A minibinder against a bacterial long-chain acyl-CoA synthetase

The target is a bacterial long-chain acyl-CoA synthetase, an enzyme that activates fatty acids by joining them to coenzyme A. The sequence used may represent a single domain: MKLNHYIENAMIYGEGREFNIALVIPDFAALGKWAEKNNLPKDPAELIKRDETKKFLENEILNALKATYGSYEIPRKFIFIDQPFSLENGMLTQTMKLKRRVVFDKYKDQIEKLYAK

The site centres on an exposed β-strand, with a largely hydrophobic surface on one side and a region rich in lysine and arginine on the other. The binder, 63 residues long, meets it with a helix and a pair of strands. Its starting sequence is: SDKEAEEALKVYKKAAPYISPAAFLLLLLLAAAARESGKKRRKPVFEKDPDGNAFVYIKEVPQ

All structures are computed rather than measured, and each change in binding reflects how a prediction model rates that variant's interface. Every trial makes one or two replacements in the parent sequence, the best binder up to that point, and is compared with it.

1. V56L alters a residue in the binder's second strand that forms a backbone hydrogen bond with target Ile12. Predicted binding is much stronger, and the variant becomes the parent sequence. Leucine keeps the hydrogen bond and also rests its side chain against Ile12, while contacts along the binder helix shift. Its extra carbon probably lets it add hydrophobic contact where the strands already pair.

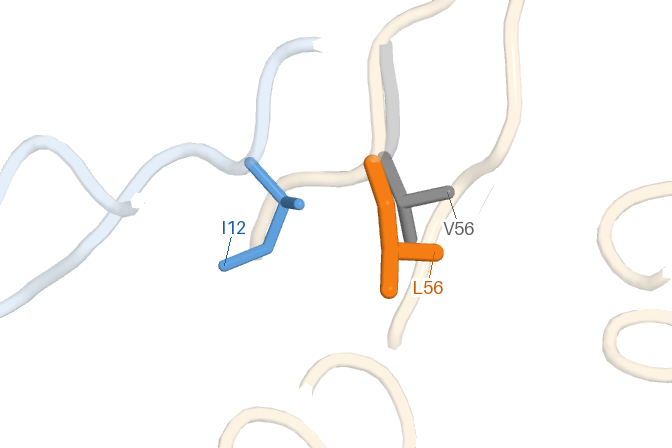
V56L beside target Ile12, with the old side chain in gray, the new one in orange and the target in blue. In every panel, a dashed line is a polar contact in that particular model; the text counts only contacts that most of the models share.

2. I58Y replaces an isoleucine, further along the same strand, that only grazes target Asn9 and Ala10. The variant has much weaker predicted binding and is set aside. The model cannot place it reliably, so there are no new contacts to interpret. One possibility is that the position lacks room for an aromatic ring.

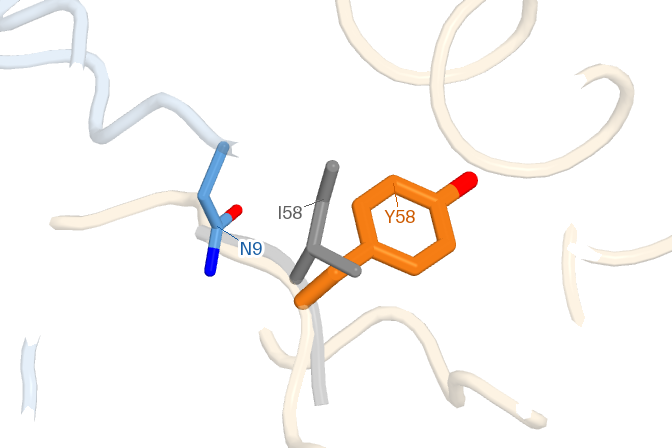
I58Y beside target Asn9.

3. L30D puts aspartate in the binder helix, where leucine lies against target Leu3, Ile7 and Asn9. Predicted binding weakens sharply, and leucine stays. No dependable bound arrangement emerges. The likely cost is that of stripping water from a carboxylate to bring it against a mostly nonpolar patch.

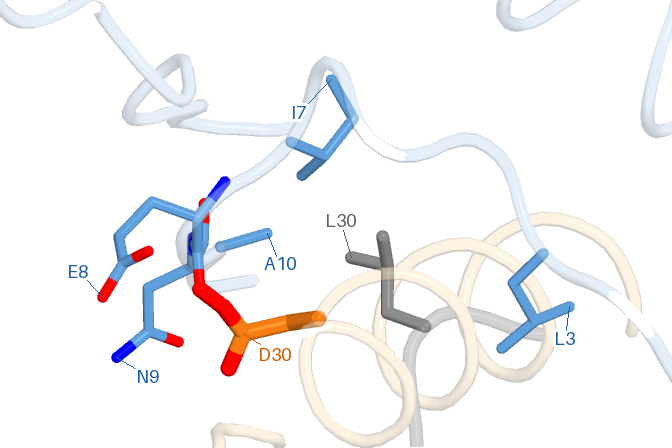
L30D with target Leu3 and Ile7 through Ala10.

4. L29I exchanges a helix leucine for its isomer. The leucine touches target Met1, Leu3, Ala64, Leu65, Thr68 and Tyr69. Predicted binding is much weaker, and the replacement is dropped. The complex is too uncertain to inspect, but branching next to the backbone may suit both the helix and this surface less well, even at equal size.

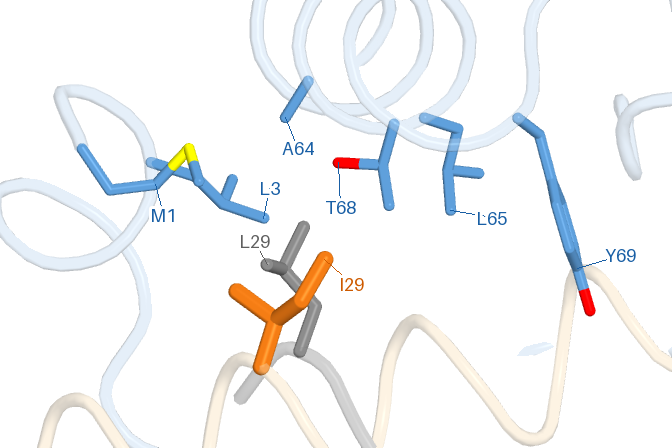
L29I among target Met1, Leu3, Ala64, Leu65, Thr68 and Tyr69.

5. I19T+R42Q changes two separate regions. Binder Ile19, in a loop, touches target Ile12, while binder Arg42, in the first strand, forms a salt bridge with target Glu8 and a hydrogen bond to its backbone. The pair greatly weakens predicted binding and is not kept. The model finds no convincing placement. Reduced hydrophobic surface, the lost charge or both could be responsible.

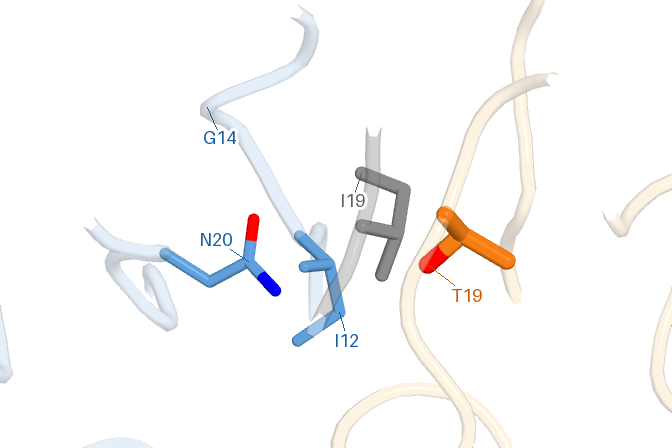
I19T with target Ile12, Gly14 and Asn20.

6. L30V+K59Q shortens the binder leucine that meets target Leu3, Ile7 and Asn9, and replaces a lysine that scarcely reaches target Thr95 and Met96. Predicted binding is stronger, and both replacements enter the parent sequence. Binder Val30 still touches target Ile7 and Asn9, and binder Gln59 hydrogen-bonds to the backbone of target Met96. The gain may come from that bond or from the helix settling around a smaller nonpolar residue.

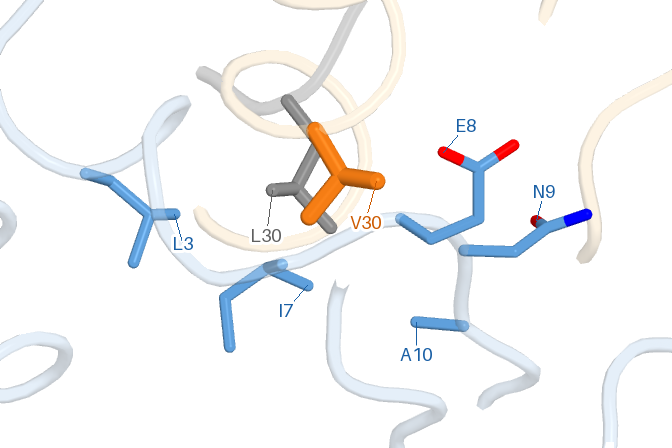
L30V with target Leu3 and Ile7 through Ala10.

7. E36K+A54F reverses the charge of a helix glutamate that touches target Met1 and hydrogen-bonds to target Asn4. It also enlarges a strand alanine whose backbone pairs with target Gly14. The result is much weaker predicted binding, and neither is retained. Binder Lys36 has no persistent partner, whereas Phe54 keeps the backbone bond and leans on target Gly14 and Glu15. Binder Pro21, Ala23 and Val30 also lose contacts, suggesting that one or both replacements disturb the seating of the helix.

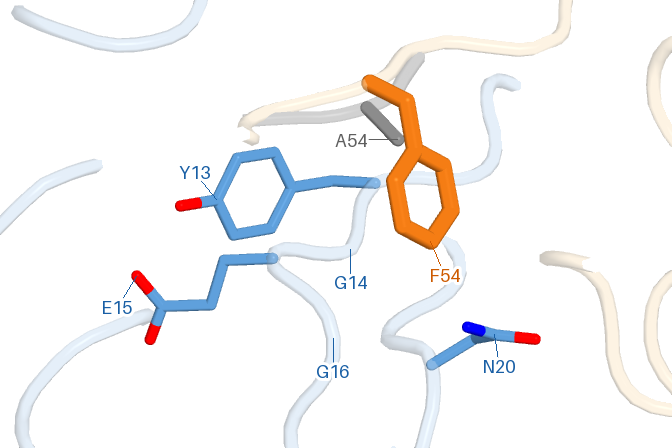
A54F with target Tyr13 through Gly16 and Asn20.

8. L27V+I58L alters a helix leucine resting on target Ile12 and the strand isoleucine that brushes target Asn9 and Ala10. Predicted binding strengthens, making this the parent sequence. Both new residues have the same partners as the old. Elsewhere, binder Leu25 reaches target Met1, and binder Gln59 loses its bond to target Met96. These contacts do not explain the gain, which may involve packing within the binder.

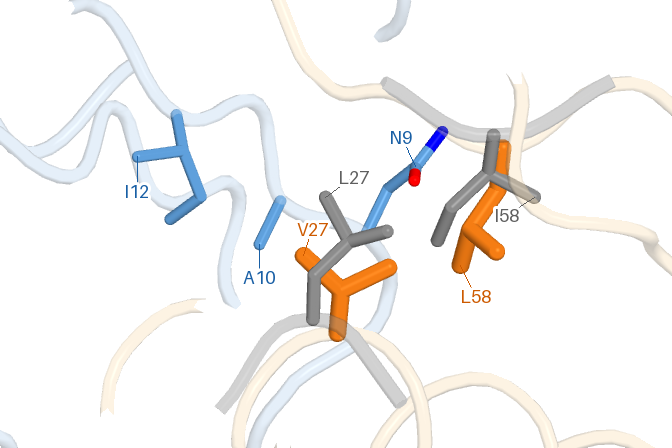
L27V+I58L with target Asn9, Ala10 and Ile12.

9. Y18N replaces a loop tyrosine that hydrogen-bonds through its backbone to target Asn20. Predicted binding is weaker, so tyrosine remains. Asparagine preserves that bond and adds hydrogen bonds to target Glu15, but binder Ala22, Ala23 and Leu25 lose contact with target Tyr69, Asn20 and Met1, respectively. The loop may be drawn toward Glu15 at the expense of helix packing.

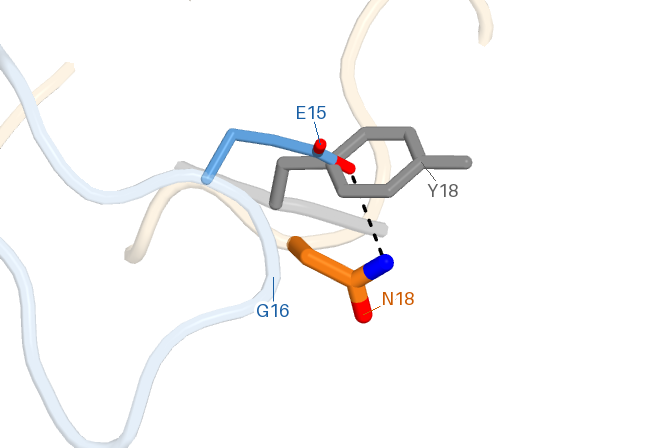
Y18N beside target Glu15 and Gly16.

10. L29M+V30Y changes neighbours in the binder helix. In the parent sequence, Leu29 touches target Met1 and Leu3, and Val30 touches target Leu3, Ile7 and Asn9. Together the replacements make predicted binding much weaker, and both are discarded. Methionine extends to target Ala64 and Leu65, but tyrosine retains only Ile7, and other helix contacts with target Met1, Ile61 and Tyr69 disappear. The ring may be too bulky for a close fit, although the methionine could share the blame.

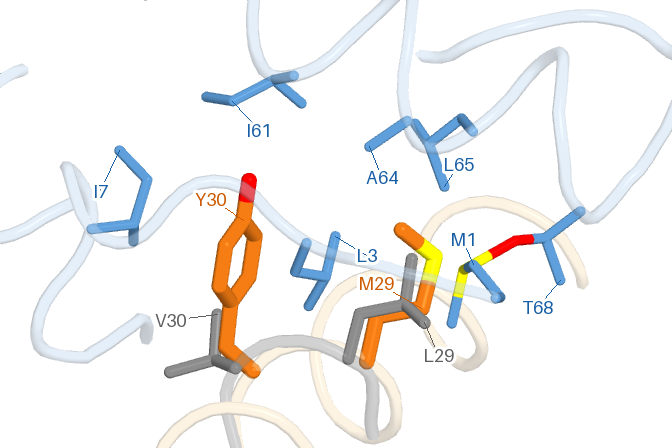
L29M+V30Y among target Met1, Leu3, Ile7, Ile61, Ala64, Leu65 and Thr68.

11. R42Y+N53G replaces the binder arginine paired with target Glu8 and an asparagine that touches and hydrogen-bonds to target Tyr13. Predicted binding is stronger, and both are carried forward. Binder Tyr42 hydrogen-bonds to Glu8, whose salt bridge now comes from binder Lys40 instead of Lys39 and Arg42. Binder Gly53 makes little contact, but binder Tyr57 gains packing against target Lys97 and a hydrogen bond to the backbone of target Leu98. Glycine may ease the turn between the binder strands, though its effect cannot be separated from that of Tyr42.

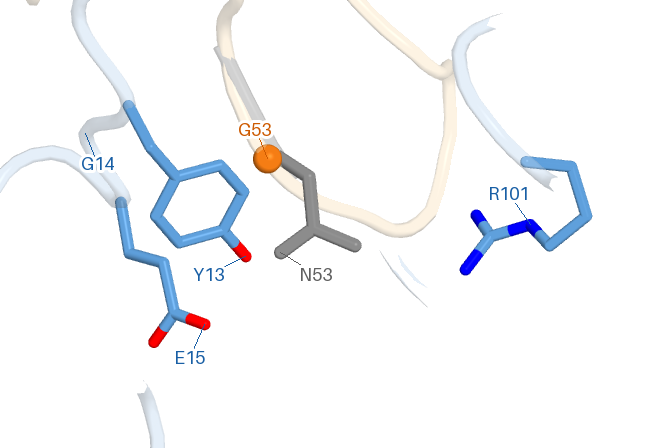
N53G with target Tyr13, Gly14, Glu15 and Arg101.

12. V30Q places an amide where the binder valine meets target Leu3, Ile7 and Asn9. Much weaker predicted binding follows, and valine is kept. Glutamine lies against target Ile7 and Glu8 and hydrogen-bonds to their backbone, but leaves Leu3 and Asn9. The new bonds apparently fail to repay the lost packing and the cost of burying a polar group.

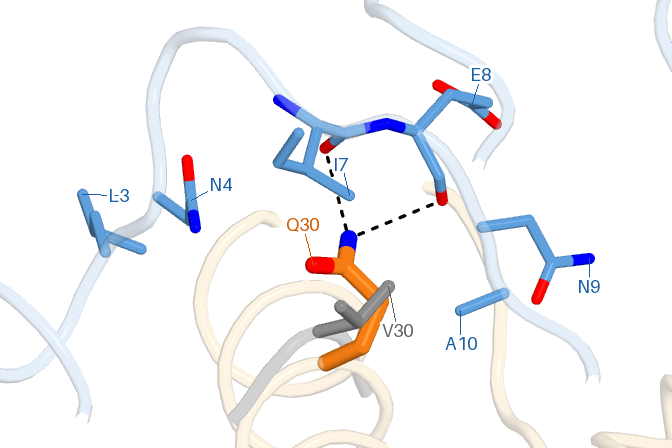
V30Q with target Leu3, Asn4 and Ile7 through Ala10.

13. A23E+L25F enlarges two residues of the binder helix: an alanine against target Ile12 and Asn20, and a leucine against target Met1, Leu65, Thr68 and Tyr69. Predicted binding is essentially unchanged, and the parent sequence stands. Glutamate adds contact with target Pro75 and a hydrogen bond to Asn20, while binder Ser20 loses its own bonds to that asparagine. Phenylalanine keeps the leucine's partners except Thr68. Gains and losses seem to cancel.

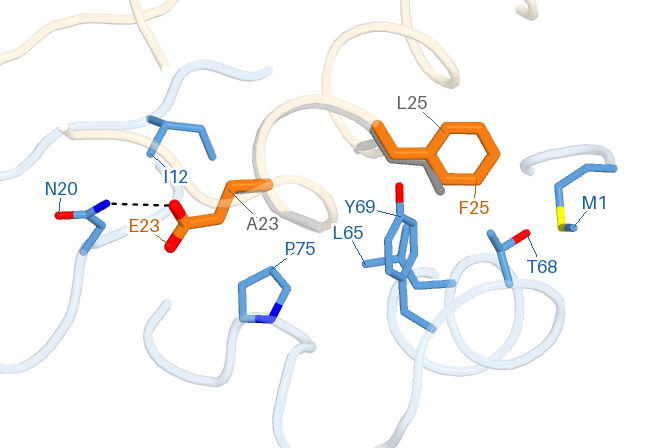
A23E+L25F with target Met1, Ile12, Asn20, Leu65, Thr68, Tyr69 and Pro75.

14. V30N substitutes a shorter amide for the valine that contacts target Leu3, Ile7 and Asn9. Predicted binding is far weaker, and the variant is dropped. Asparagine hydrogen-bonds to Asn9 and to the backbone of target Glu8, but no longer touches Leu3 or Ile7. Binder Lys39, Tyr42 and Tyr57 also lose polar contacts. Taken with aspartate and glutamine, this suggests that the patch needs a nonpolar partner, and that compact size alone is insufficient.

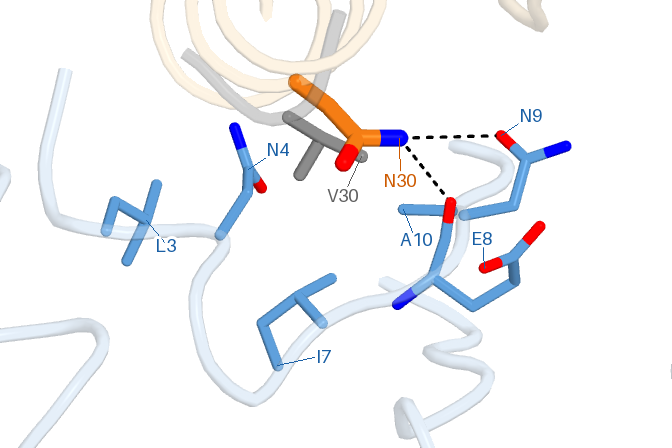
V30N with target Leu3, Asn4 and Ile7 through Ala10.

15. D49E+G53K lengthens a binder aspartate that forms salt bridges with target Arg100 and Arg101, and replaces the glycine that skims target Tyr13, Gly14 and Glu15. Predicted binding stays about level, so neither is adopted. Glutamate pairs with Arg100 alone, while lysine lies against target Tyr13 and Phe104. The added packing may offset the lost salt bridge.

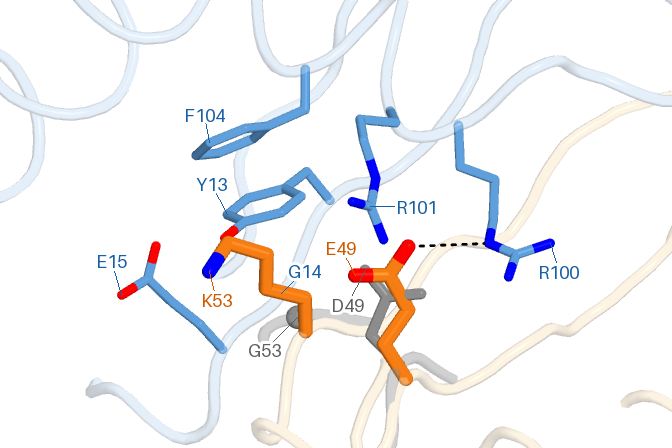
D49E+G53K with target Tyr13 through Glu15, Arg100, Arg101 and Phe104.

16. L26F+L58M replaces a helix leucine that contacts target Ile61 and Leu65, and the strand leucine at the fringe of target Asn9 and Ala10. The pair weakens predicted binding and is set aside. Phenylalanine reaches additionally to target Ala10 and Val24, and methionine settles on Asn9. However, binder Val30 leaves target Leu3, binder Tyr42 loses its bond to target Glu8, and binder Tyr57 leaves target Lys97. Extra reach at either position may displace contacts that already fit.

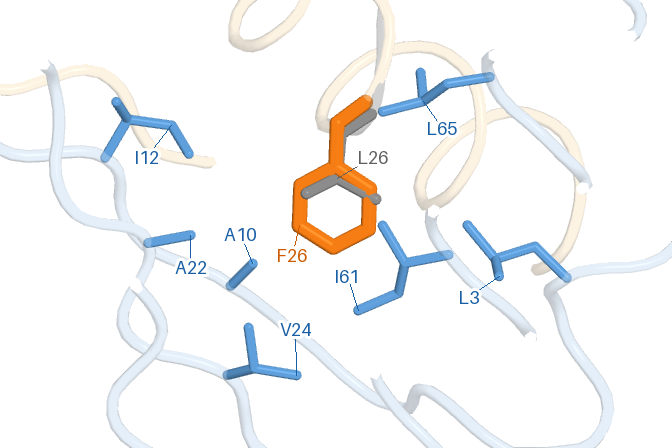
L26F among target Leu3, Ala10, Ile12, Ala22, Val24, Ile61 and Leu65.

17. Y42H+F55Q replaces the binder tyrosine bonded to target Glu8 and a phenylalanine lying among target Met11, Tyr13, Arg100 and Phe104. Predicted binding is weaker, and the parent sequence is retained. Histidine makes no lasting contact, and the salt bridge from binder Lys40 to Glu8 is lost. Glutamine hydrogen-bonds to Arg100 but gives up Phe104, while binder Tyr57 loses its hold on target Lys97 and the Leu98 backbone. Either the release of Glu8 or the loss of aromatic packing could account for the decline.

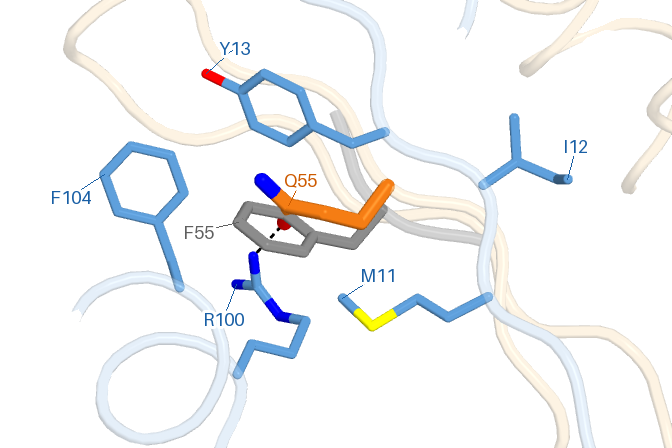
F55Q with target Met11, Ile12, Tyr13, Arg100 and Phe104.

The highest-ranked variant is that of trial 11, with much stronger predicted binding than the starting sequence. It carries L27V+L30V+R42Y+N53G+V56L+I58L+K59Q, and its sequence is: SDKEAEEALKVYKKAAPYISPAAFLLVLLVAAAARESGKKRYKPVFEKDPDGGAFLYLQEVPQ

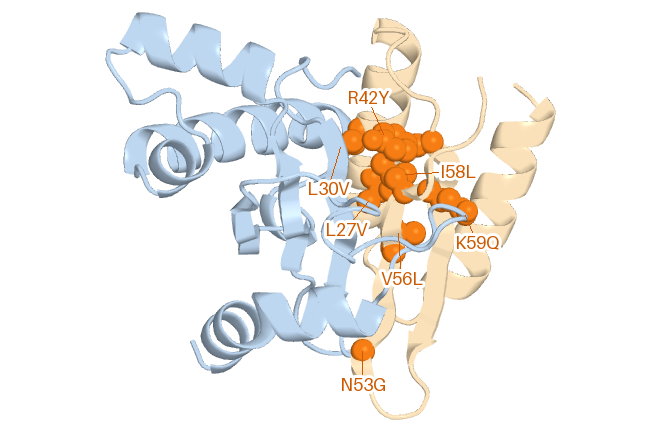
The final complex, with the target in pale blue, the binder in pale orange and side chains that differ from the start as orange spheres.

The predictions favor a binder that pairs its backbone with target Ile12 and Gly14, through positions 56 and 54, and surrounds Ile12 with nonpolar side chains. Leucine at 56 is the only gain traced to a single replacement, and binder Ile19, Ala23 and Val27 complete that enclosure. On the other face of the strand, binder Phe55 and Tyr57 lay aromatic rings against target Met11 and its neighbours.

Along the binder helix, the predictions favor aliphatic residues of moderate size: leucine at 26 and 29, facing target Met1, Leu3, Ile61 and Leu65, and valine or leucine at 30, facing target Leu3 and Ile7. Position 25 appears to tolerate phenylalanine as well as leucine. Polar side chains are favored around the rim, where binder Lys40 and Tyr42 meet target Glu8, binder Glu47 and Asp49 meet target Lys97, Arg100 and Arg101, and binder Gln59 bonds to the backbone of target Thr95.

The predictions most clearly disfavor an acid or amide at binder position 30, isoleucine at 29 and tyrosine at 58, with a smaller penalty for asparagine at 18. Aromatic rings at 26, 30 and 54 also appear in variants with weaker predicted binding, though only alongside other replacements. Throughout, the predictions tend to favor preserving the fit of the helix over adding hydrogen bonds or bulk that disturb it.